Interviewer: The target is the PTS IIA-like nitrogen-regulatory protein PtsN.

Target sequence: MNIANLLAPERTRCGATATSKKRCLELLSELLTGDDADPSTRAVFESLISRERLGSTGLGKGVALPHARAPGIDQATAALLRLDKPVDFDAIDRQPVDLLFALLVPEHSTDEHLRILARLAEMFSDPDLCERLRTCGSETELYETVLAWQDSRSGS

Starting minibinder: GIEEKVEELKEEVFEVAKEAEKVAEKEPEEEGDVDRLIFYKLFKLAPYFQRYEKLKEKENEEEVFEELKRQVKRGIREFRRELREIRRKHQ

A model of the two together, with the target as the first chain:
Amino acid sequence: MNIANLLAPERTRCGATATSKKRCLELLSELLTGDDADPSTRAVFESLISRERLGSTGLGKGVALPHARAPGIDQATAALLRLDKPVDFDAIDRQPVDLLFALLVPEHSTDEHLRILARLAEMFSDPDLCERLRTCGSETELYETVLAWQDSRSGS
Amino acid sequence: GIEEKVEELKEEVFEVAKEAEKVAEKEPEEEGDVDRLIFYKLFKLAPYFQRYEKLKEKENEEEVFEELKRQVKRGIREFRRELREIRRKHQ
């Protein structure tokens, strides 16, 4: 599974400010959709918030993986957000969150969703990676850090 | 070889997660509890796979794998037990 294919530098953001879970999901929806998107930014936000209401996607150790199935999407899409200050997210360890990786998947996808989530769980359980993501100075550097992590795990 | 066995363990986890999703498809009231269970178990088990990957070339690979296997098998048993508990509560 190649997580870097789900991202792009324009869907990464460092140095963002948000003071609530709702605002975080709004920012992620904006990152996921770009200009003139179909589905719209609002539709993506509603999908993310609806899933979040079933139970927090805060994993612990300052990480959240907001995710949803979204109508009108042909392939999985992701965004990566680092906050300047951690925000309360109802995470499982009750720690605030500063790293958020959002994932949208097509409604008809069954196995792909679980495999992506498992890969993300592996990625964000690596404390060296999380430290590097927290110290990046640009969106390009965030994206390249994910690429480098994935390349090191391919054994080349 | 051992890497093939690691992939088999990963597939065992995915099969339980797929089993859980099929349960949730039939019972909307259980969907939230089941989704949280899947999410939690994947995140809780991932450090064991990550530790295997970091240590397999630096320590005795067979011993590192046996620890991974023990923890994953226990996690799968707990996953299935908790899934049954969710179903019992909603019946």
């Amino acid at each position: 599974m190649n997580i870097a294919n789900l991202l792009a530098p324009e869907r990464t953001r460092c140095g963002a400010t948000a003071t609530s879970k709702k605002r975080c999901l709004e920012l992620l929806s904006e990152l996921l959709t770009g200009d003139d998107a179909d589905p719209s930014t609002r539709a993506v936000f509603e999908s993310l918030i609806s899933r979040e209401r079933l139970g927090s996607t805060g994993l612990g150790k300052g990480v959240a993986l907001p995710h949803a199935r979204a109508p009108g999407i042909d392939q999985a899409t992701a965004a990566l957000l680092r906050l300047d200050k951690p925000v309360d997210f109802d995470a499982i360890d009750r720690q605030p969150v500063d790293l958020l990786f959002a994932l949208l998947v097509p409604e008809h996808s069954t196995d792909e969703h679980l495999r992506i989530l498992a890969r993300l769980a592996e990625m964000f359980s690596d404390p060296d990676l999380c430290e590097r993501l927290r110290t990046c100075g640009s969106e390009t550097e965030l994206y390249e850090t994910v690429l480098a992590w994935q390349d090191s795990r391919s054994g080349s | 070889g051992i890497e093939e066995k690691v992939e088999e363990l990963k597939e065992e986890v995915f099969e339980v997660a797929k089993e859980a999703e099929k349960v949730a498809e039939k019972e909307p009231e259980e969907e939230g509890d089941v989704d949280r269970l899947i999410f939690y178990k994947l995140f809780k088990l991932a450090p064991y796979f990550q530790r295997y990957e970091k240590l397999k070339e630096k320590e005795n690979e067979e011993e590192v794998f046996e620890e991974l296997k023990r923890q994953v098998k226990r996690g799968i048993r707990e996953f299935r037990r908790e899934l049954r508990e969710i179903r019992r509560k909603h019946q």

All structures and binding changes here are computed, not measured.

Compared with the starting template, does F39Y improve binding?

Designer: No, predicted binding is on a par, so F39 stays. On binder helix 2, phenylalanine lies against the target's T57, L59, L65 and H67. Tyrosine keeps only H67 of these and adds L117, apparently an even trade.

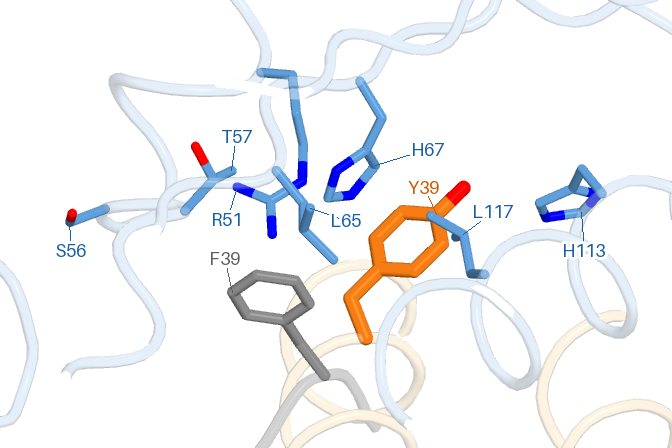
F39Y near target T57, L65, H67 and L117, with the old side chain gray, the new one orange and target residues blue. Dashes in these pictures mark polar contacts in a single prediction; the description keeps to bonds found in a majority of the models.

Interviewer: How should E11D/E21Q rank against the template?

Designer: Level in predicted binding, so neither is kept. On helix 1, the shorter D11 loses the salt bridge to target R115. Q21 still touches target L114 and adds a hydrogen bond to the T110 backbone, which may compensate.

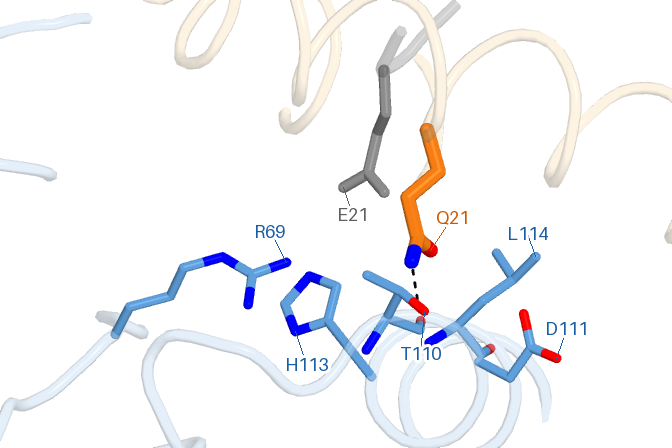
E21Q near target T110, H113 and L114.

Interviewer: Is F14W/F43R/A46S expected to increase affinity?

Designer: No, a decrease is expected, and the template stands. W14 trades target A118 for L114, while S46 loses alanine's snug fit against A121 and E122. R43 hydrogen-bonds to the target backbone at L59, G60 and F124, but putting a charge in that largely nonpolar spot may be costly. No single mutation can be blamed.

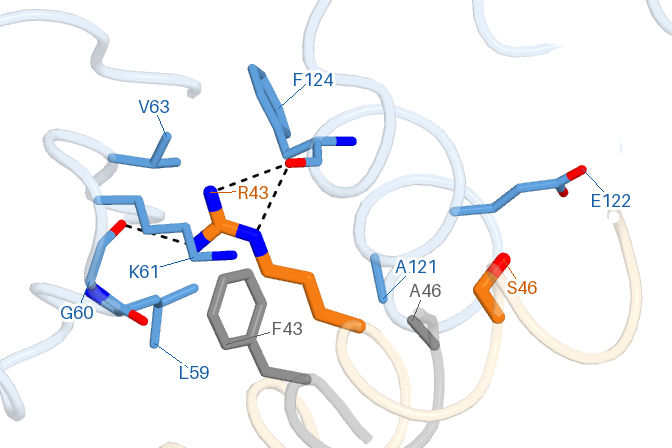
F43R/A46S near target L59, G60, A121, E122 and F124.

Interviewer: Is Q50N likely to hurt the interaction?

Designer: No, it is predicted to help, and it joins the template. Glutamine hydrogen-bonds to target R153. Asparagine keeps that bond and adds others to S125 and the E122 backbone, suggesting that the shorter amide fits this polar patch better.

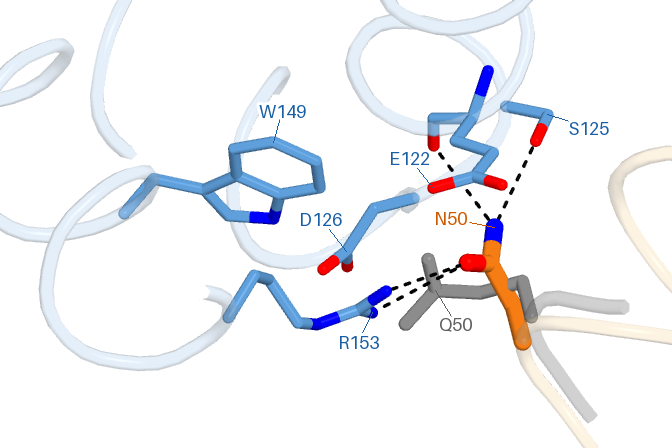
Q50N near target E122, S125 and R153.

Interviewer: Does A46V reduce binding?

Designer: Yes, predicted binding falls, so alanine stays. Both side chains rest on target A121 and E122, but binder K10 loses its salt bridge to E122, along with an unfavorable approach to R119. The branched valine may be too bulky where these helices meet.

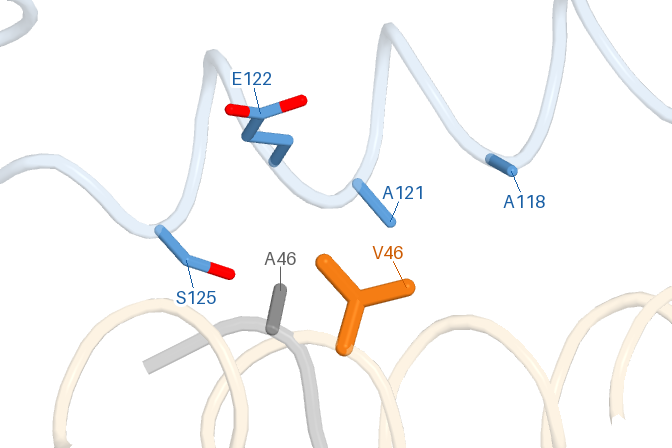
A46V near target A121 and E122.

Interviewer: Is F39H/N50D likely to strengthen binding?

Designer: No, it is predicted to weaken it, and both are dropped. H39 gains a hydrogen bond to target H67 but loses T57 and L65. D50 swaps asparagine's hydrogen bonds for a salt bridge to target R153 and brings negative charge near D126. Either mutation could be responsible.

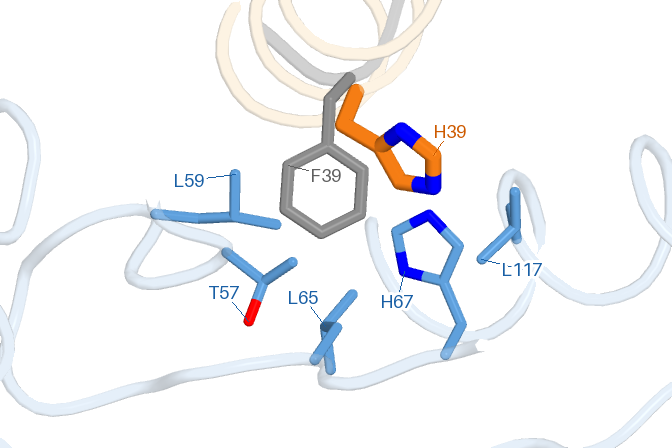
F39H near target T57, L59, L65 and H67.

Interviewer: Does the F14V/E53F design bind better than the template?

Designer: Yes, predicted binding improves, making it the new template. V14 keeps target R115 but gives up D111 and L114. Where E53 only grazes target R153, F53 lies against S152 and R153, and binder K54 gains a salt bridge to D126. The new ring plausibly helps, though neither mutation is tried alone.

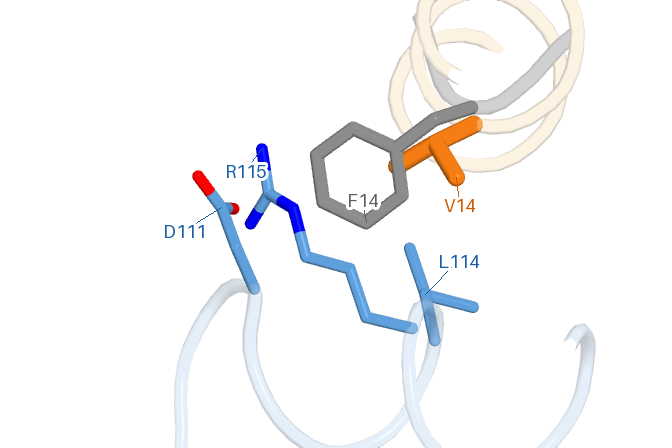
F14V near target D111, L114 and R115.

Interviewer: Where does R36Y/K54R rank?

Designer: Below the template in predicted binding, so it is set aside. R36 hydrogen-bonds to the target's L54 backbone and touches G55, whereas tyrosine merely brushes I92. R54, although still positive, loses lysine's salt bridges to target D126 and D128. Both losses may matter.

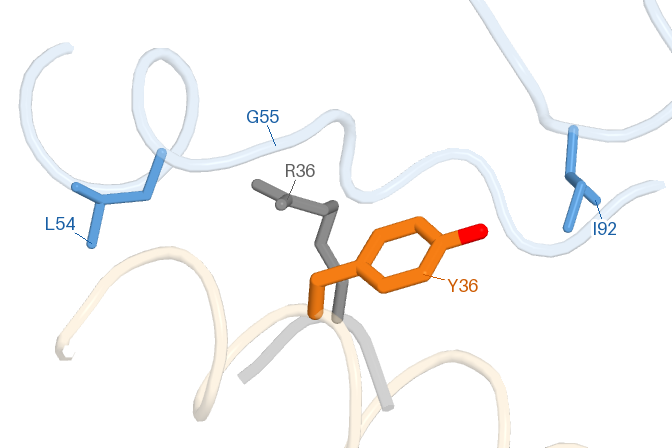
R36Y near target L54, G55 and I92.

Interviewer: Should we expect higher affinity from K18T/E31D?

Designer: No change is expected, and the template stays. T18 still touches target D111 but loses lysine's salt bridge to it and the contact with L114. The shorter D31 no longer reaches target L54. These contacts seem dispensable, although binder E3 picks up one with S156.

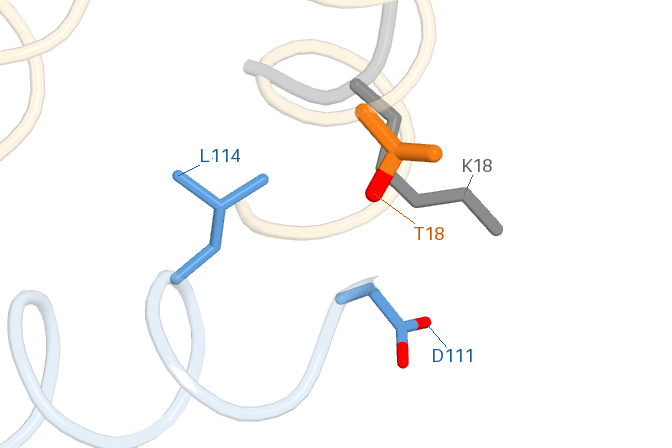
K18T near target D111 and L114.

Interviewer: Would E11K/F43L hurt the interaction?

Designer: Yes, according to the prediction, so neither is kept. Reversing the charge at binder position 11 removes the salt bridge to target R115. L43 keeps target L59 but loses the ring's contacts with A121 and F124. The R115 bridge disappears without net cost in E11D/E21Q, so I suspect the missing ring or the added positive charge.

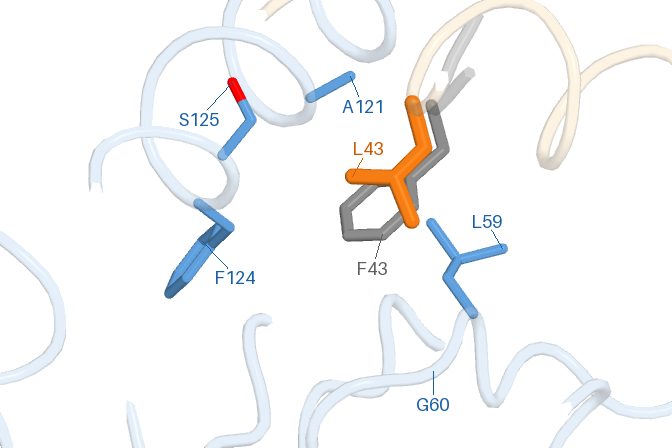
F43L near target L59, A121 and F124.

Interviewer: Does L42E lower binding?

Designer: Yes, predicted binding drops sharply, and leucine stays. L42 sits against target L117 and A118, a nonpolar surface where burying a carboxylate is probably very costly. The mutant cannot be placed reliably on the target, so its contacts are unknown.

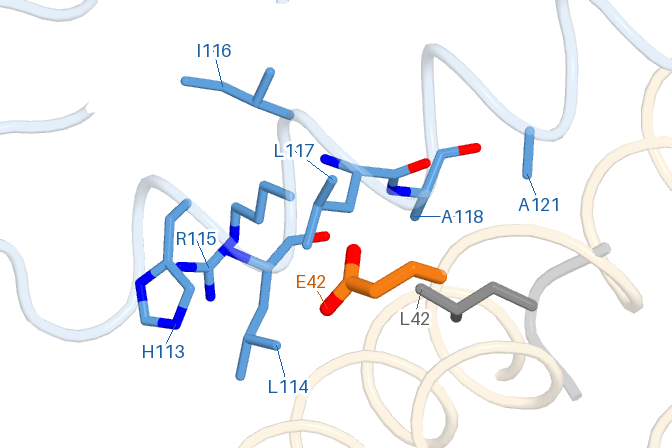
L42E laid onto the template's pose, near target L117 and A118.

Interviewer: Is H90Y likely to tighten binding?

Designer: No, it is predicted to be neutral and is not adopted. This position is on binder helix 3, where neither side chain makes lasting contact with the target.

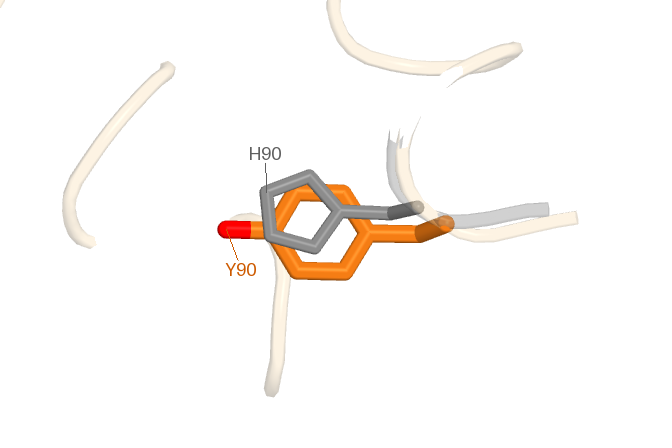
H90Y, with no target residue close enough to be drawn.

Interviewer: Compared with the template, does K22R/F39L improve binding?

Designer: Yes, modelled binding improves, and both carry forward. Neither lysine nor arginine at binder position 22 steadily engages the target here. L39 keeps target T57, L59 and H67 while losing L65 and L117. A smaller hydrophobic residue seems sufficient, but the contacts do not explain the gain.

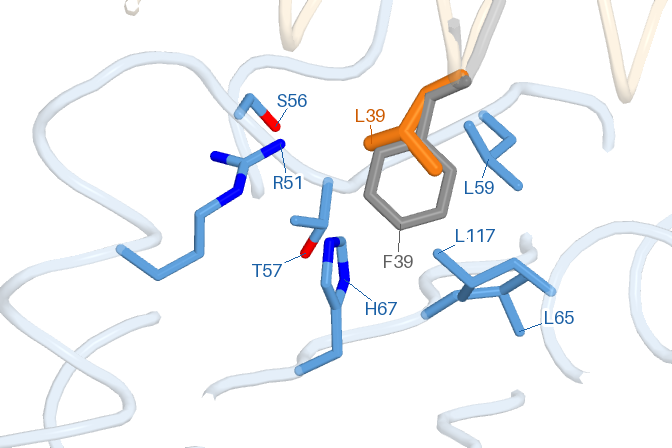
F39L near target T57, L59, L65, H67 and L117.

Interviewer: How does D35Y/P47G rank?

Designer: Level with the template in predicted binding, so it is not taken up. Y35 gives up aspartate's salt bridge to target R51 but lies against R51 and L54. G47 loses most of proline's contact with target S125, while binder F43 gains K61. Gains and losses may cancel.

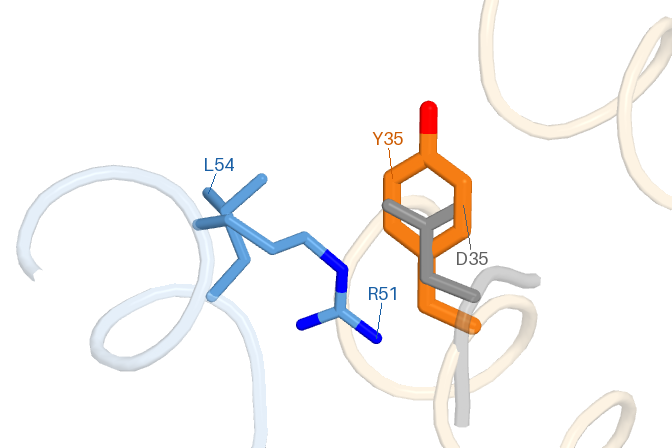
D35Y near target R51 and L54.

Interviewer: Is E21N expected to raise affinity?

Designer: No change is expected, so the template stands. Asparagine keeps target L114 but loses glutamate's hydrogen bond and packing with H113, which suggests that those add little.

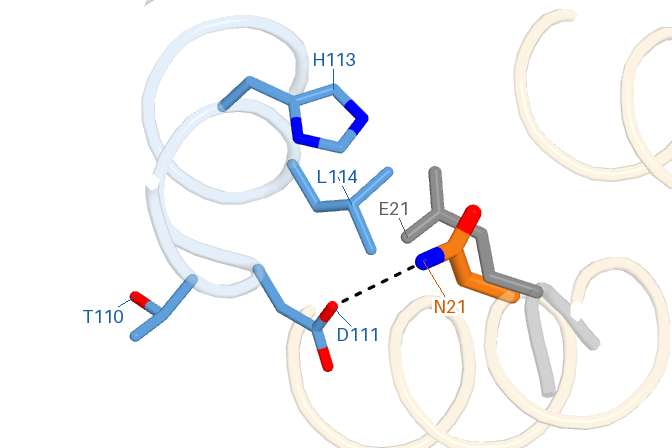
E21N near target H113 and L114.

Interviewer: Is K18I/E21N/D35Y likely to harm the interaction?

Designer: No, it is predicted to help, and all three enter the template. I18 loses the salt bridge to target D111 but still fits against D111 and L114. N21 again lets go of H113, and Y35 again trades the R51 salt bridge for contact with L54. Elsewhere, binder E25 gains a salt bridge to target R69, F43 reaches G60, and A17 loses L114.

E21N is neutral alone, as is D35Y paired with P47G, so a hydrophobic isoleucine beside L114 may make the difference. The gain could also require the combination.

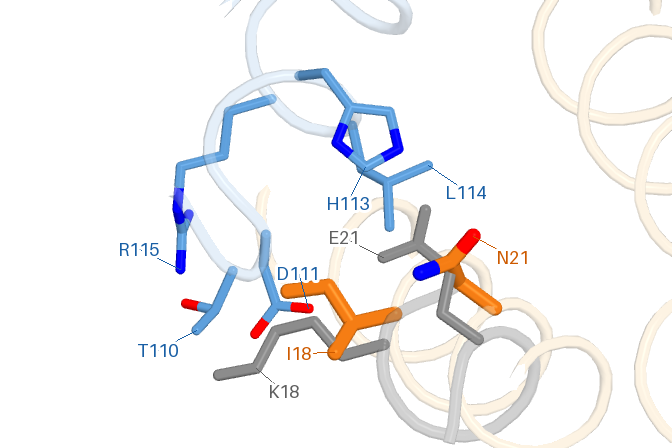
K18I/E21N near target D111, H113 and L114.

Interviewer: Which design is best overall?

Designer: This last one, F14V/K18I/E21N/K22R/D35Y/F39L/Q50N/E53F. Its predicted binding is far better than the starting design's, and its interface is modelled with confidence.

Final sequence: GIEEKVEELKEEVVEVAIEANRVAEKEPEEEGDVYRLILYKLFKLAPYFNRYFKLKEKENEEEVFEELKRQVKRGIREFRRELREIRRKHQ

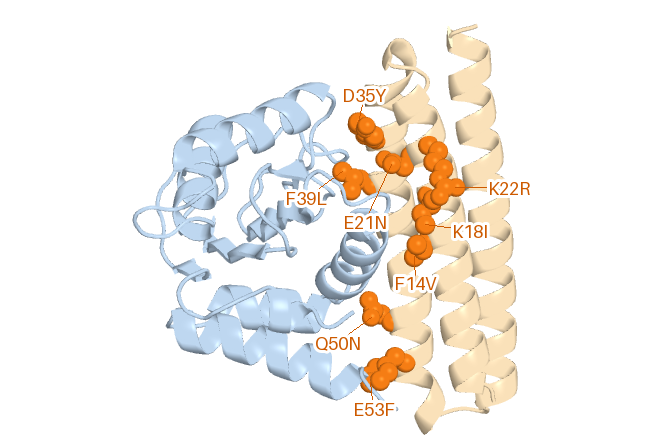
The final complex, with the target pale blue, the binder pale orange and side chains that differ from the start as orange spheres.

Interviewer: What does this target want from a binder?

Designer: The predictions favor a nonpolar core on binder helix 2: leucine at 42 against target L117 and A118, phenylalanine at 43 among L59, A121 and F124, and a hydrophobic residue such as leucine at 39 against T57, L59 and H67. Beside these, they favor a small alanine at 46 and asparagine at 50, bonding to target S125, R153 and the E122 backbone.

Around that core, the favored design has aromatics at 35 and 53, against target R51 and R153 respectively, and branched hydrophobics at 14 and 18, though this evidence comes from combined mutations.

Above all, the predictions argue against a negative charge at 42. They also disfavor extra bulk at 46 and, less certainly, replacing F43, putting an acid at 50, or disturbing R36 and K54 together.